# Designing a minibinder against the KCNN4 potassium channel

The target is potassium intermediate/small conductance calcium-activated channel, subfamily N, member 4, isoform CRA_b.

Target sequence: MGGELVTGLGALRRRKRLLEFNKAEKHVHNFMMDIHYAKEMKESAARLLQEAWMYYKHTRRKDSRAARRHQRKMLAAIHTFRQVRLKHRKLREQVNSMVDISKMHMILCDLQLGLSASHLALEKRIDGLAGKLDALTELLSTALQQQPPEPIQEAT

Starting binder: MDFFDFDDDDDDGGDDFAYHAARIFHRLFFGEDFDDEDFEFLSRFPPKARRRLVELASEFRNASSEEETVRILEKLLAIFREALS

Modelled complex:
Amino acid sequence: MGGELVTGLGALRRRKRLLEFNKAEKHVHNFMMDIHYAKEMKESAARLLQEAWMYYKHTRRKDSRAARRHQRKMLAAIHTFRQVRLKHRKLREQVNSMVDISKMHMILCDLQLGLSASHLALEKRIDGLAGKLDALTELLSTALQQQPPEPIQEAT
Amino acid sequence: MDFFDFDDDDDDGGDDFAYHAARIFHRLFFGEDFDDEDFEFLSRFPPKARRRLVELASEFRNASSEEETVRILEKLLAIFREALS
Repeated sequence: MGGELVTGLGALRRRKRLLEFNKAEKHVHNFMMDIHYAKEMKESAARLLQEAWMYYKHTRRKDSRAARRHQRKMLAAIHTFRQVRLKHRKLREQVNSMVDISKMHMILCDLQLGLSASHLALEKRIDGLAGKLDALTELLSTALQQQPPEPIQEAT
Repeated sequence: MDFFDFDDDDDDGGDDFAYHAARIFHRLFFGEDFDDEDFEFLSRFPPKARRRLVELASEFRNASSEEETVRILEKLLAIFREALS
């Protein structure tokens, strides 16, 4: 009757509890790494975008010295950004998954702007129709006041 | 959380446009929500340009070389320049 079976169940329960604890501990560790990686990614991307704009700005102003300085900073920021991305592959996968959300947000933006434009166009048409009705009403009121009313009280 | 530190030298309002443009692309890249100010700013772009921004964000995520990254940034800046005109 299974002393080995009882011992095997005990060992399996201990392994299951260890796996569950390690799983929870692994989730906390991965969460903390994801927070740090997300911050590093966002900071490096922001610096890269900022230096690209500064390079463009000084290129347009024909300030060659500043433009070259910001070009070098931009290239260094690209290098830093690529190193951060390679360093934390798990967060990179999460960012790629969030691309679909960003595409959905842009589609919703296009729909919202289109609906707002259509709504504005309809409002203008309604206002135009209301104005024509008011003008017609005023014209009728004026015409009725210019003619003395003759009572037409009985028409059979 | 604001990750950008643009110079407040005010010569033509270009830094204000640059800030909003960079913020939008940054939010698009990371899949963050847009607020009402972001939607108002995006209304300055024709729909084709807005779709191109989404495509560039995907290309930027998948860029495998420094040269490809620079080329994508040049395309991004061209879209923003066109919107300024």

Every structure here comes from a model, and every effect on binding is computed from it rather than measured.

## Helices 3 and 4 and the middle loop

Q: Binder R61 lies against target V95, N96 and V99, and its backbone hydrogen-bonds to target R85. Does R61Y improve predicted complementarity over the parent, the best design so far?

A: No, predicted binding worsens, and the variant finds no reliable placement. A rigid ring may fit poorly where a flexible chain lay.

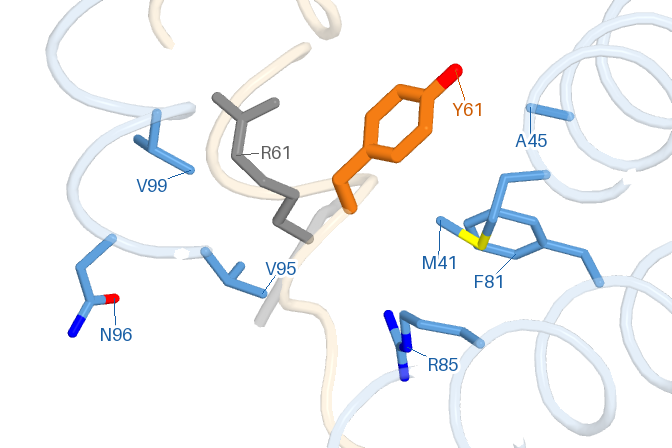
R61Y near target R85, V95, N96 and V99, with the old side chain gray, the new one orange and the target blue. These views use one predicted model apiece and draw its polar contacts as dashes; a bond that most other predictions lack is treated as absent in the text.

Q: Consider R61T with V70M, where binder V70 grazes target L75 and I78. Does the pair raise, lower or preserve predicted binding?

A: It lowers it, leaving the docking uncertain. Branched threonine may suit helix 3 poorly, or methionine may crowd helix 4.

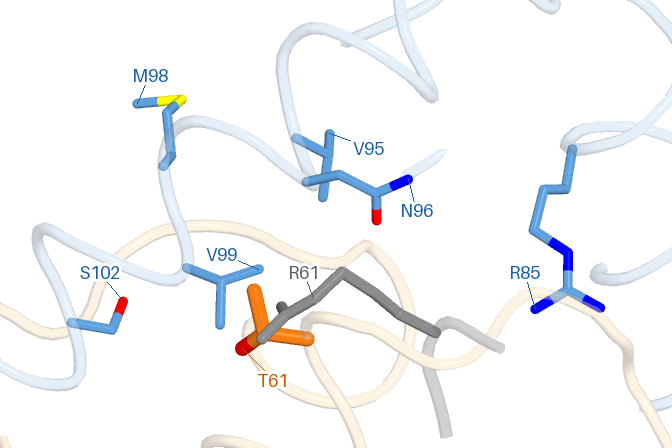
R61T laid onto the parent's pose, near target R85, V95 and N96.

Q: Binder F34 rests on target H105 and M106, while binder S65 brushes target R82. Do F34I and S65A hurt or help?

A: They hurt predicted binding, and no clear arrangement emerges. Losing the ring may matter, but neither substitution is tested alone.

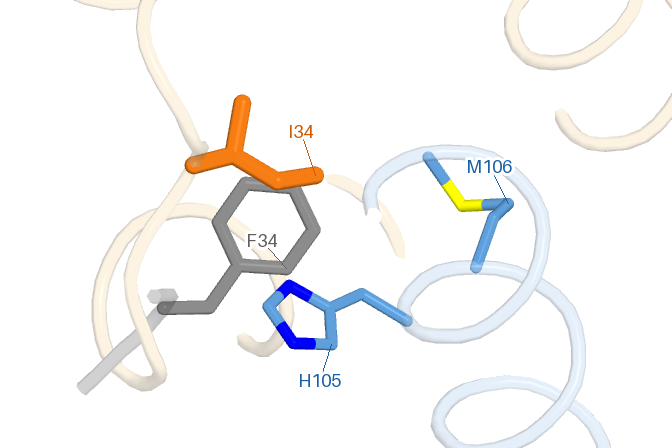
F34I laid onto the parent's pose, beside target H105 and M106.

Q: Binder E66, in helix 4, leans on target I78. Is the E66Y variant predicted to bind less well than the parent?

A: Yes, less well, with no dependable pose. Tyrosine adds bulk and removes a negative charge near target R82, and either could be the cost.

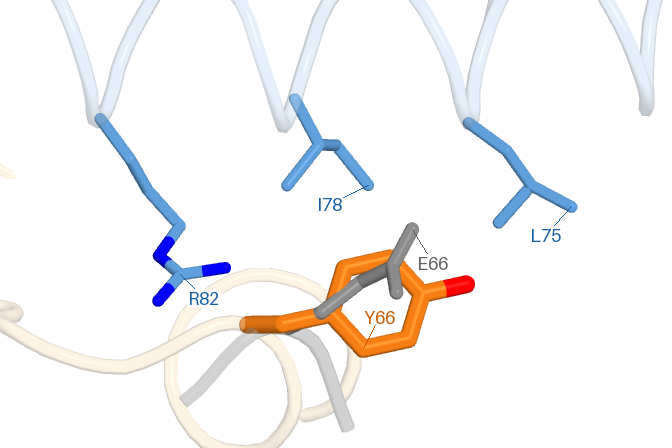
E66Y near target L75, I78 and R82.

## The N-terminal loop and other contact sites

Q: Binder F3 covers target K42, E43 and A46, and binder T69 meets target I78. Binder S65 is peripheral and A21 has no steady contact. Do F3D, A21R, S65A and T69N improve the fit?

A: No, predicted binding worsens and the complex is poorly defined. One suspect is aspartate replacing a ring beside the target's acidic E43.

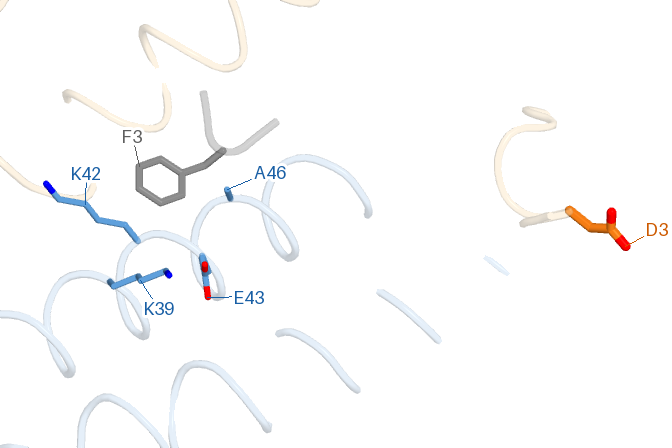
F3D laid onto the parent's pose, near target K42, E43 and A46.

Q: Consider D5E, E32K, F34Y and F60Y. Binder D5 makes a backbone hydrogen bond to target Q50, E32 pairs with target K42, F34 touches target H105 and M106, and F60 sits on target L48 and F81. Does predicted binding rise, fall or hold?

A: It falls, without a convincing pose. E32K could turn a salt bridge into repulsion, though the other substitutions may contribute.

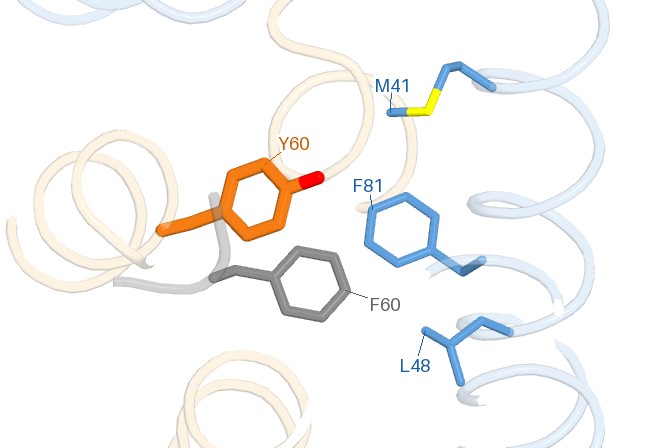
F60Y laid onto the parent's pose, near target M41, L48 and F81.

Q: Binder D5 and G31 make backbone hydrogen bonds to target Q50 and S102, F25 contacts target L49, and R61 lies along target V95. Say whether D5A, F25Y, G31W and R61M hurt or help.

A: They hurt in the prediction, which cannot place the binder reliably. Tryptophan may distort a loop that relies on glycine's flexibility.

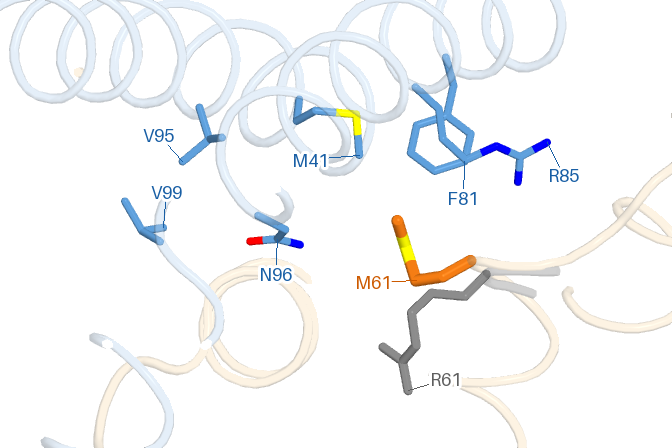
R61M near target R85, V95, N96 and V99.

Q: Binder F4 nestles against target A46 and L49, while D11 has no lasting partner. Is the variant with F4Y and D11I expected to bind less well?

A: Yes, less well, and its position is unresolved. A hydroxyl may be unwelcome on this nonpolar patch, or isoleucine may disturb the acidic loop.

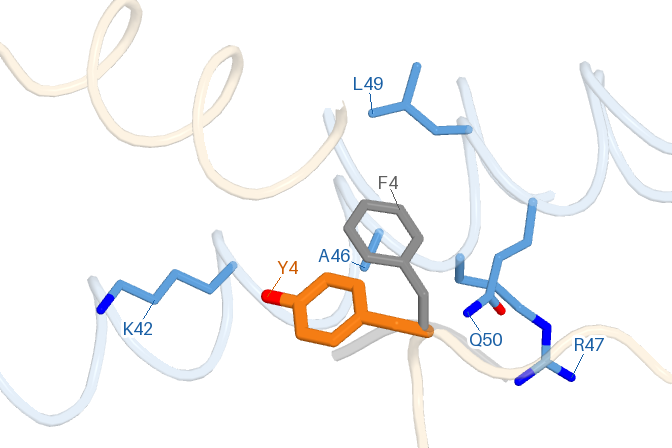
F4Y near target A46, L49 and Q50.

## Helix 1 and its surroundings

Q: Binder D15 forms a salt bridge with target K57. Does D15Q improve complementarity?

A: No, predicted binding worsens, with no settled pose. Neutral glutamine cannot keep the charge pair, which probably helps position this parent.

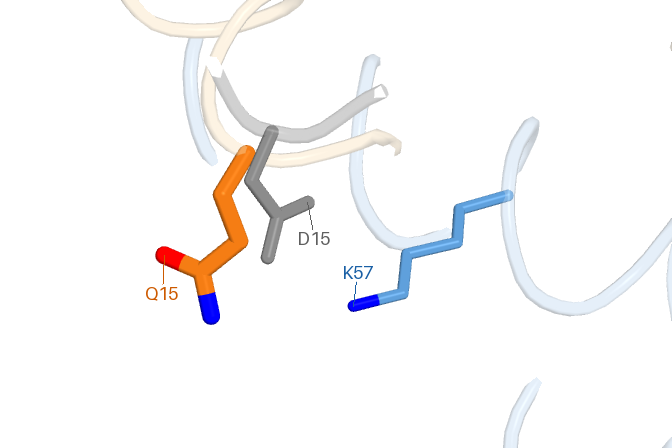
D15Q laid onto the parent's pose, beside target K57.

Q: Consider G14E with R61N. Binder G14 has no steady contact, and binder R61 still lies on target V95, N96 and V99. Do they raise, lower or preserve binding?

A: They raise predicted binding greatly, making this variant the parent. Binder E14 forms a salt bridge with the target's own R61. Binder N61 keeps its backbone bond to target R85 and hydrogen-bonds to target N96 and the backbone of target R92. Binder N62 and D15 also gain hydrogen bonds, while F17 leaves target W53. Adding an acid and removing an arginine both plausibly suit this basic surface, but the credit cannot be divided.

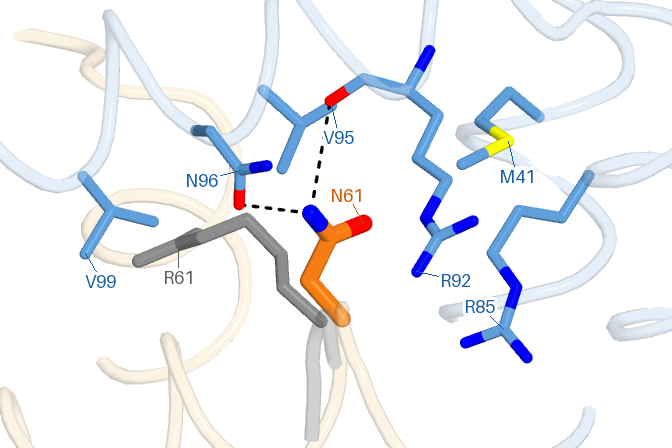
R61N near target R85, R92, V95 and N96.

Q: Binder F6 spans target Q50, W53 and M54. Binder E14 and R50 pair with target R61 and D110, and the backbone of S64 bonds to target R82. Do F6L, E14L, R50Y and S64N hurt or help?

A: They hurt predicted binding badly, and the docking becomes unreliable. Removing two salt bridges and an aromatic ring together is the likely reason.

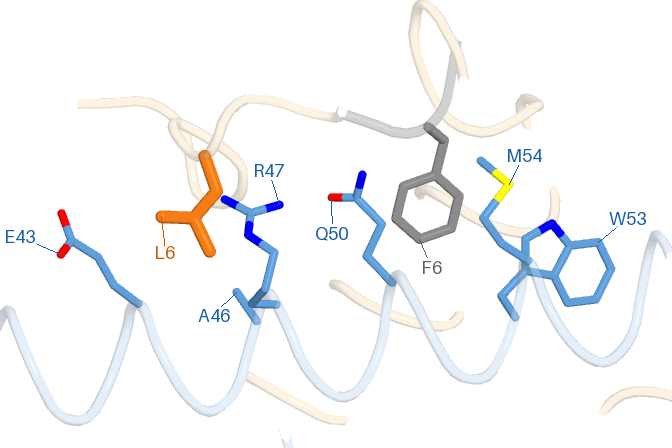
F6L laid onto the parent's pose, near target Q50, W53 and M54.

Q: Besides that E14 salt bridge, binder H26 touches target A45 and A46 and hydrogen-bonds to the target's K42 backbone. Binder F39 meets target C109, and R81 meets target Y56. Does the variant with E14P, H26A, F39D and R81K bind less well?

A: Yes, far less well in the model, which offers no firm pose. Proline cannot form the salt bridge and alanine cannot replace histidine's hydrogen bond, so several losses may add up.

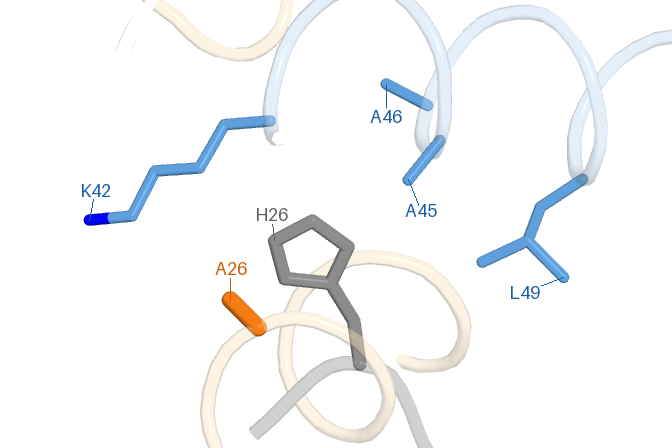
H26A near target K42, A45, A46 and L49.

Q: Binder F30 sits among target M41, K42, A45 and V95. Does F30Y improve the fit?

A: No, predicted binding worsens sharply and no trustworthy pose remains. Only a hydroxyl is added, suggesting a site too tight or too nonpolar for it.

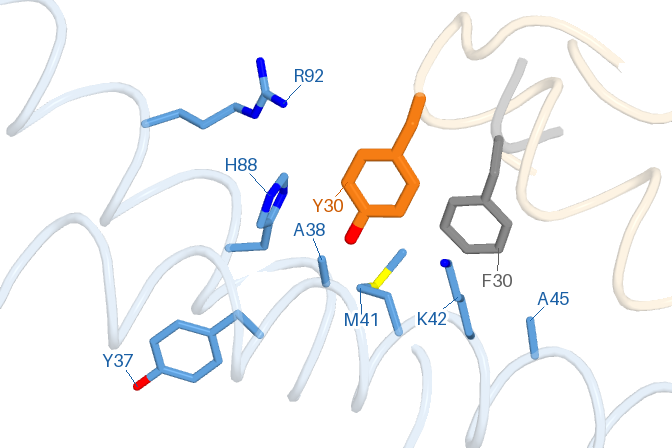
F30Y near target M41, K42 and A45.

Q: Consider A22L, where the binder's alanine only just reaches target L49. Does it raise, lower or preserve predicted binding?

A: It raises it, and A22L is carried forward. Leucine now presses against target L49, probably filling a hydrophobic gap. That apparently outweighs contacts lost by binder L28, N62 and L73.

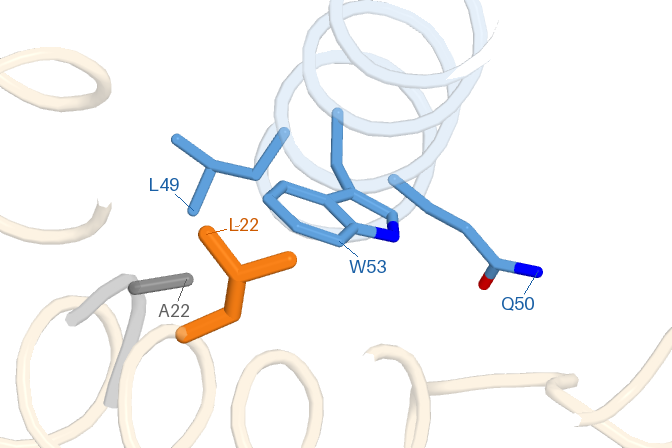
A22L near target L49, Q50 and W53.

Q: Binder D15 bonds to target W53 and K57, F39 touches target C109, N61 engages target R85, V95 and N96, and E66 rests on target L75 and I78. Say whether D15F, F39D, N61H and E66P hurt or help.

A: They hurt predicted binding. Binder F15 and D39 have no steady partners, H61 makes only a backbone bond to target R89, and P66 lies against target R82. The E14 salt bridge also disappears, so lost polar contacts may explain the decline.

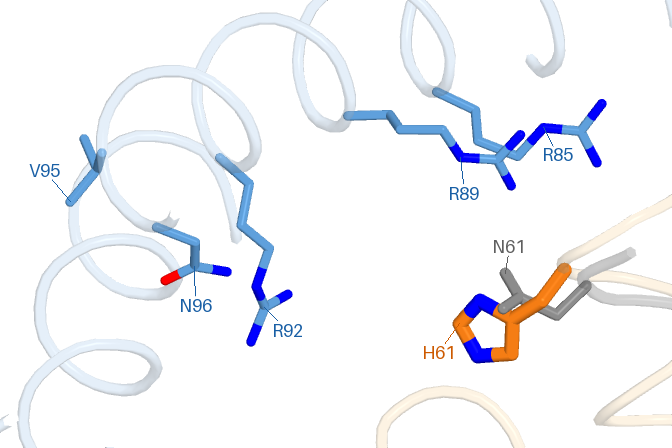
N61H near target R85, R89, V95 and N96.

## Around target W53 and F81

Q: Binder F29 contacts target F81 and V95, while L77 in helix 4 lies across target A52, W53 and Y56. Does the variant with F29Y and L77M bind less well?

A: No, it is predicted to bind better and becomes the parent. Binder Y29 keeps only target F81, and M77 keeps all of leucine's partners. Binder N61 gains hydrogen bonds to target R89, and L73 reaches target M74. Flexible methionine may let the helices settle, though the contacts single out neither substitution.

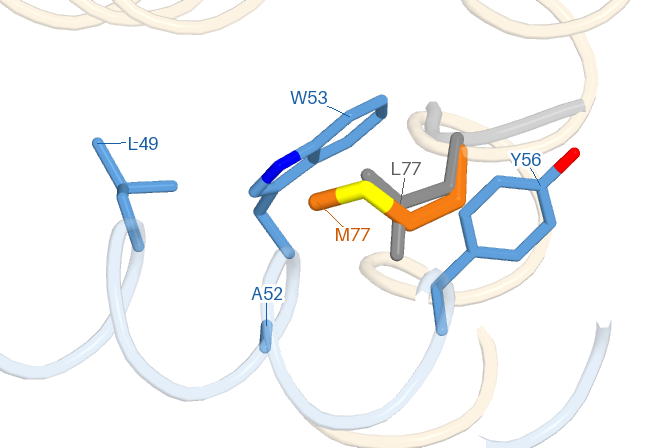
L77M near target A52, W53 and Y56.

Q: Binder F3 covers target K42, E43 and A46, F60 touches target L48 and F81, R81 meets target Y56, and F80 has no steady contact. Do F3Y, F60L, F80Y and R81Q improve complementarity?

A: Yes, predicted binding improves, and all four are kept. Binder Y3 retains its packing and makes a backbone bond to target R47, while L60 keeps target F81 but loses target L48. Binder Y80 and Q81 make only glancing contacts. Binder L22 and L84 now reach target W53, and E74 reaches target Y56, so closer packing around these rings may account for the gain.

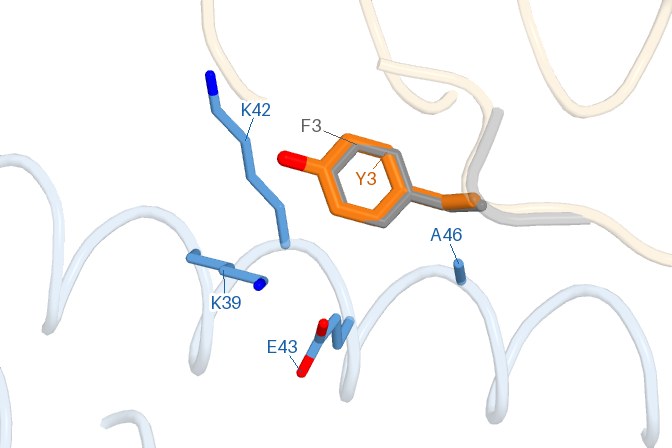
F3Y near target K42, E43 and A46.

Q: Consider F4L, D15A, N62E and E66D. Binder F4 touches target A46 and L49, D15 pairs with target K57, N62 skims target R85, and E66 rests on target I78 and R82. Does predicted binding rise, fall or hold?

A: It stays about the same, so the parent stands. Binder L4 trades target L49 for Q50, A15 loses the salt bridge, and E62 remains peripheral. A new salt bridge from binder D66 to target R82 may offset the losses.

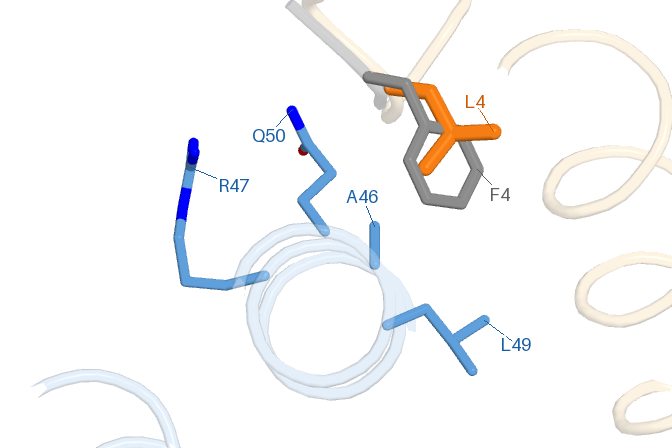
F4L near target A46, L49 and Q50.

## What this target wants

The best design carries F3Y, G14E, A22L, F29Y, F60L, R61N, L77M, F80Y and R81Q, and is predicted to bind far better than the start.

Final binder: MDYFDFDDDDDDGEDDFAYHALRIFHRLYFGEDFDDEDFEFLSRFPPKARRRLVELASELNNASSEEETVRILEKLMAIYQEALS

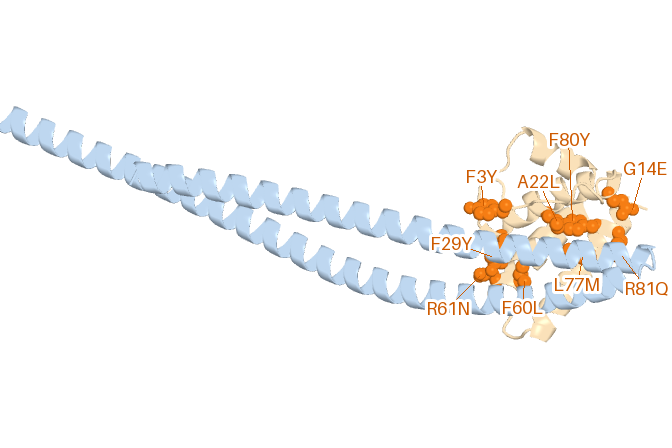
The final complex, with the target pale blue, the binder pale orange and side chains that differ from the start as orange spheres.

The predictions favor hydrophobic cover along the target helix from M41 to Y56. Binder Y3, F4, F6, F25, H26 and F30 supply rings, while L22 and M77 bring aliphatic chains to target W53. Binder Y29 and L60 cover target F81. The early contacts with target S102 through L113 are absent from the final interface.

Around this core, the models favor acids at binder positions 12, 14, 15 and 32, facing target R61, R60, K57 and K42. At binder position 61 they favor asparagine, a preference seen only in combination with other substitutions.

They disfavor tyrosine at binder positions 30, 61 and 66, although designs with it at 3, 29 and 80 fare well. Removing the charge at binder position 15 also looks risky, and is tolerated only in a variant that gains a salt bridge elsewhere.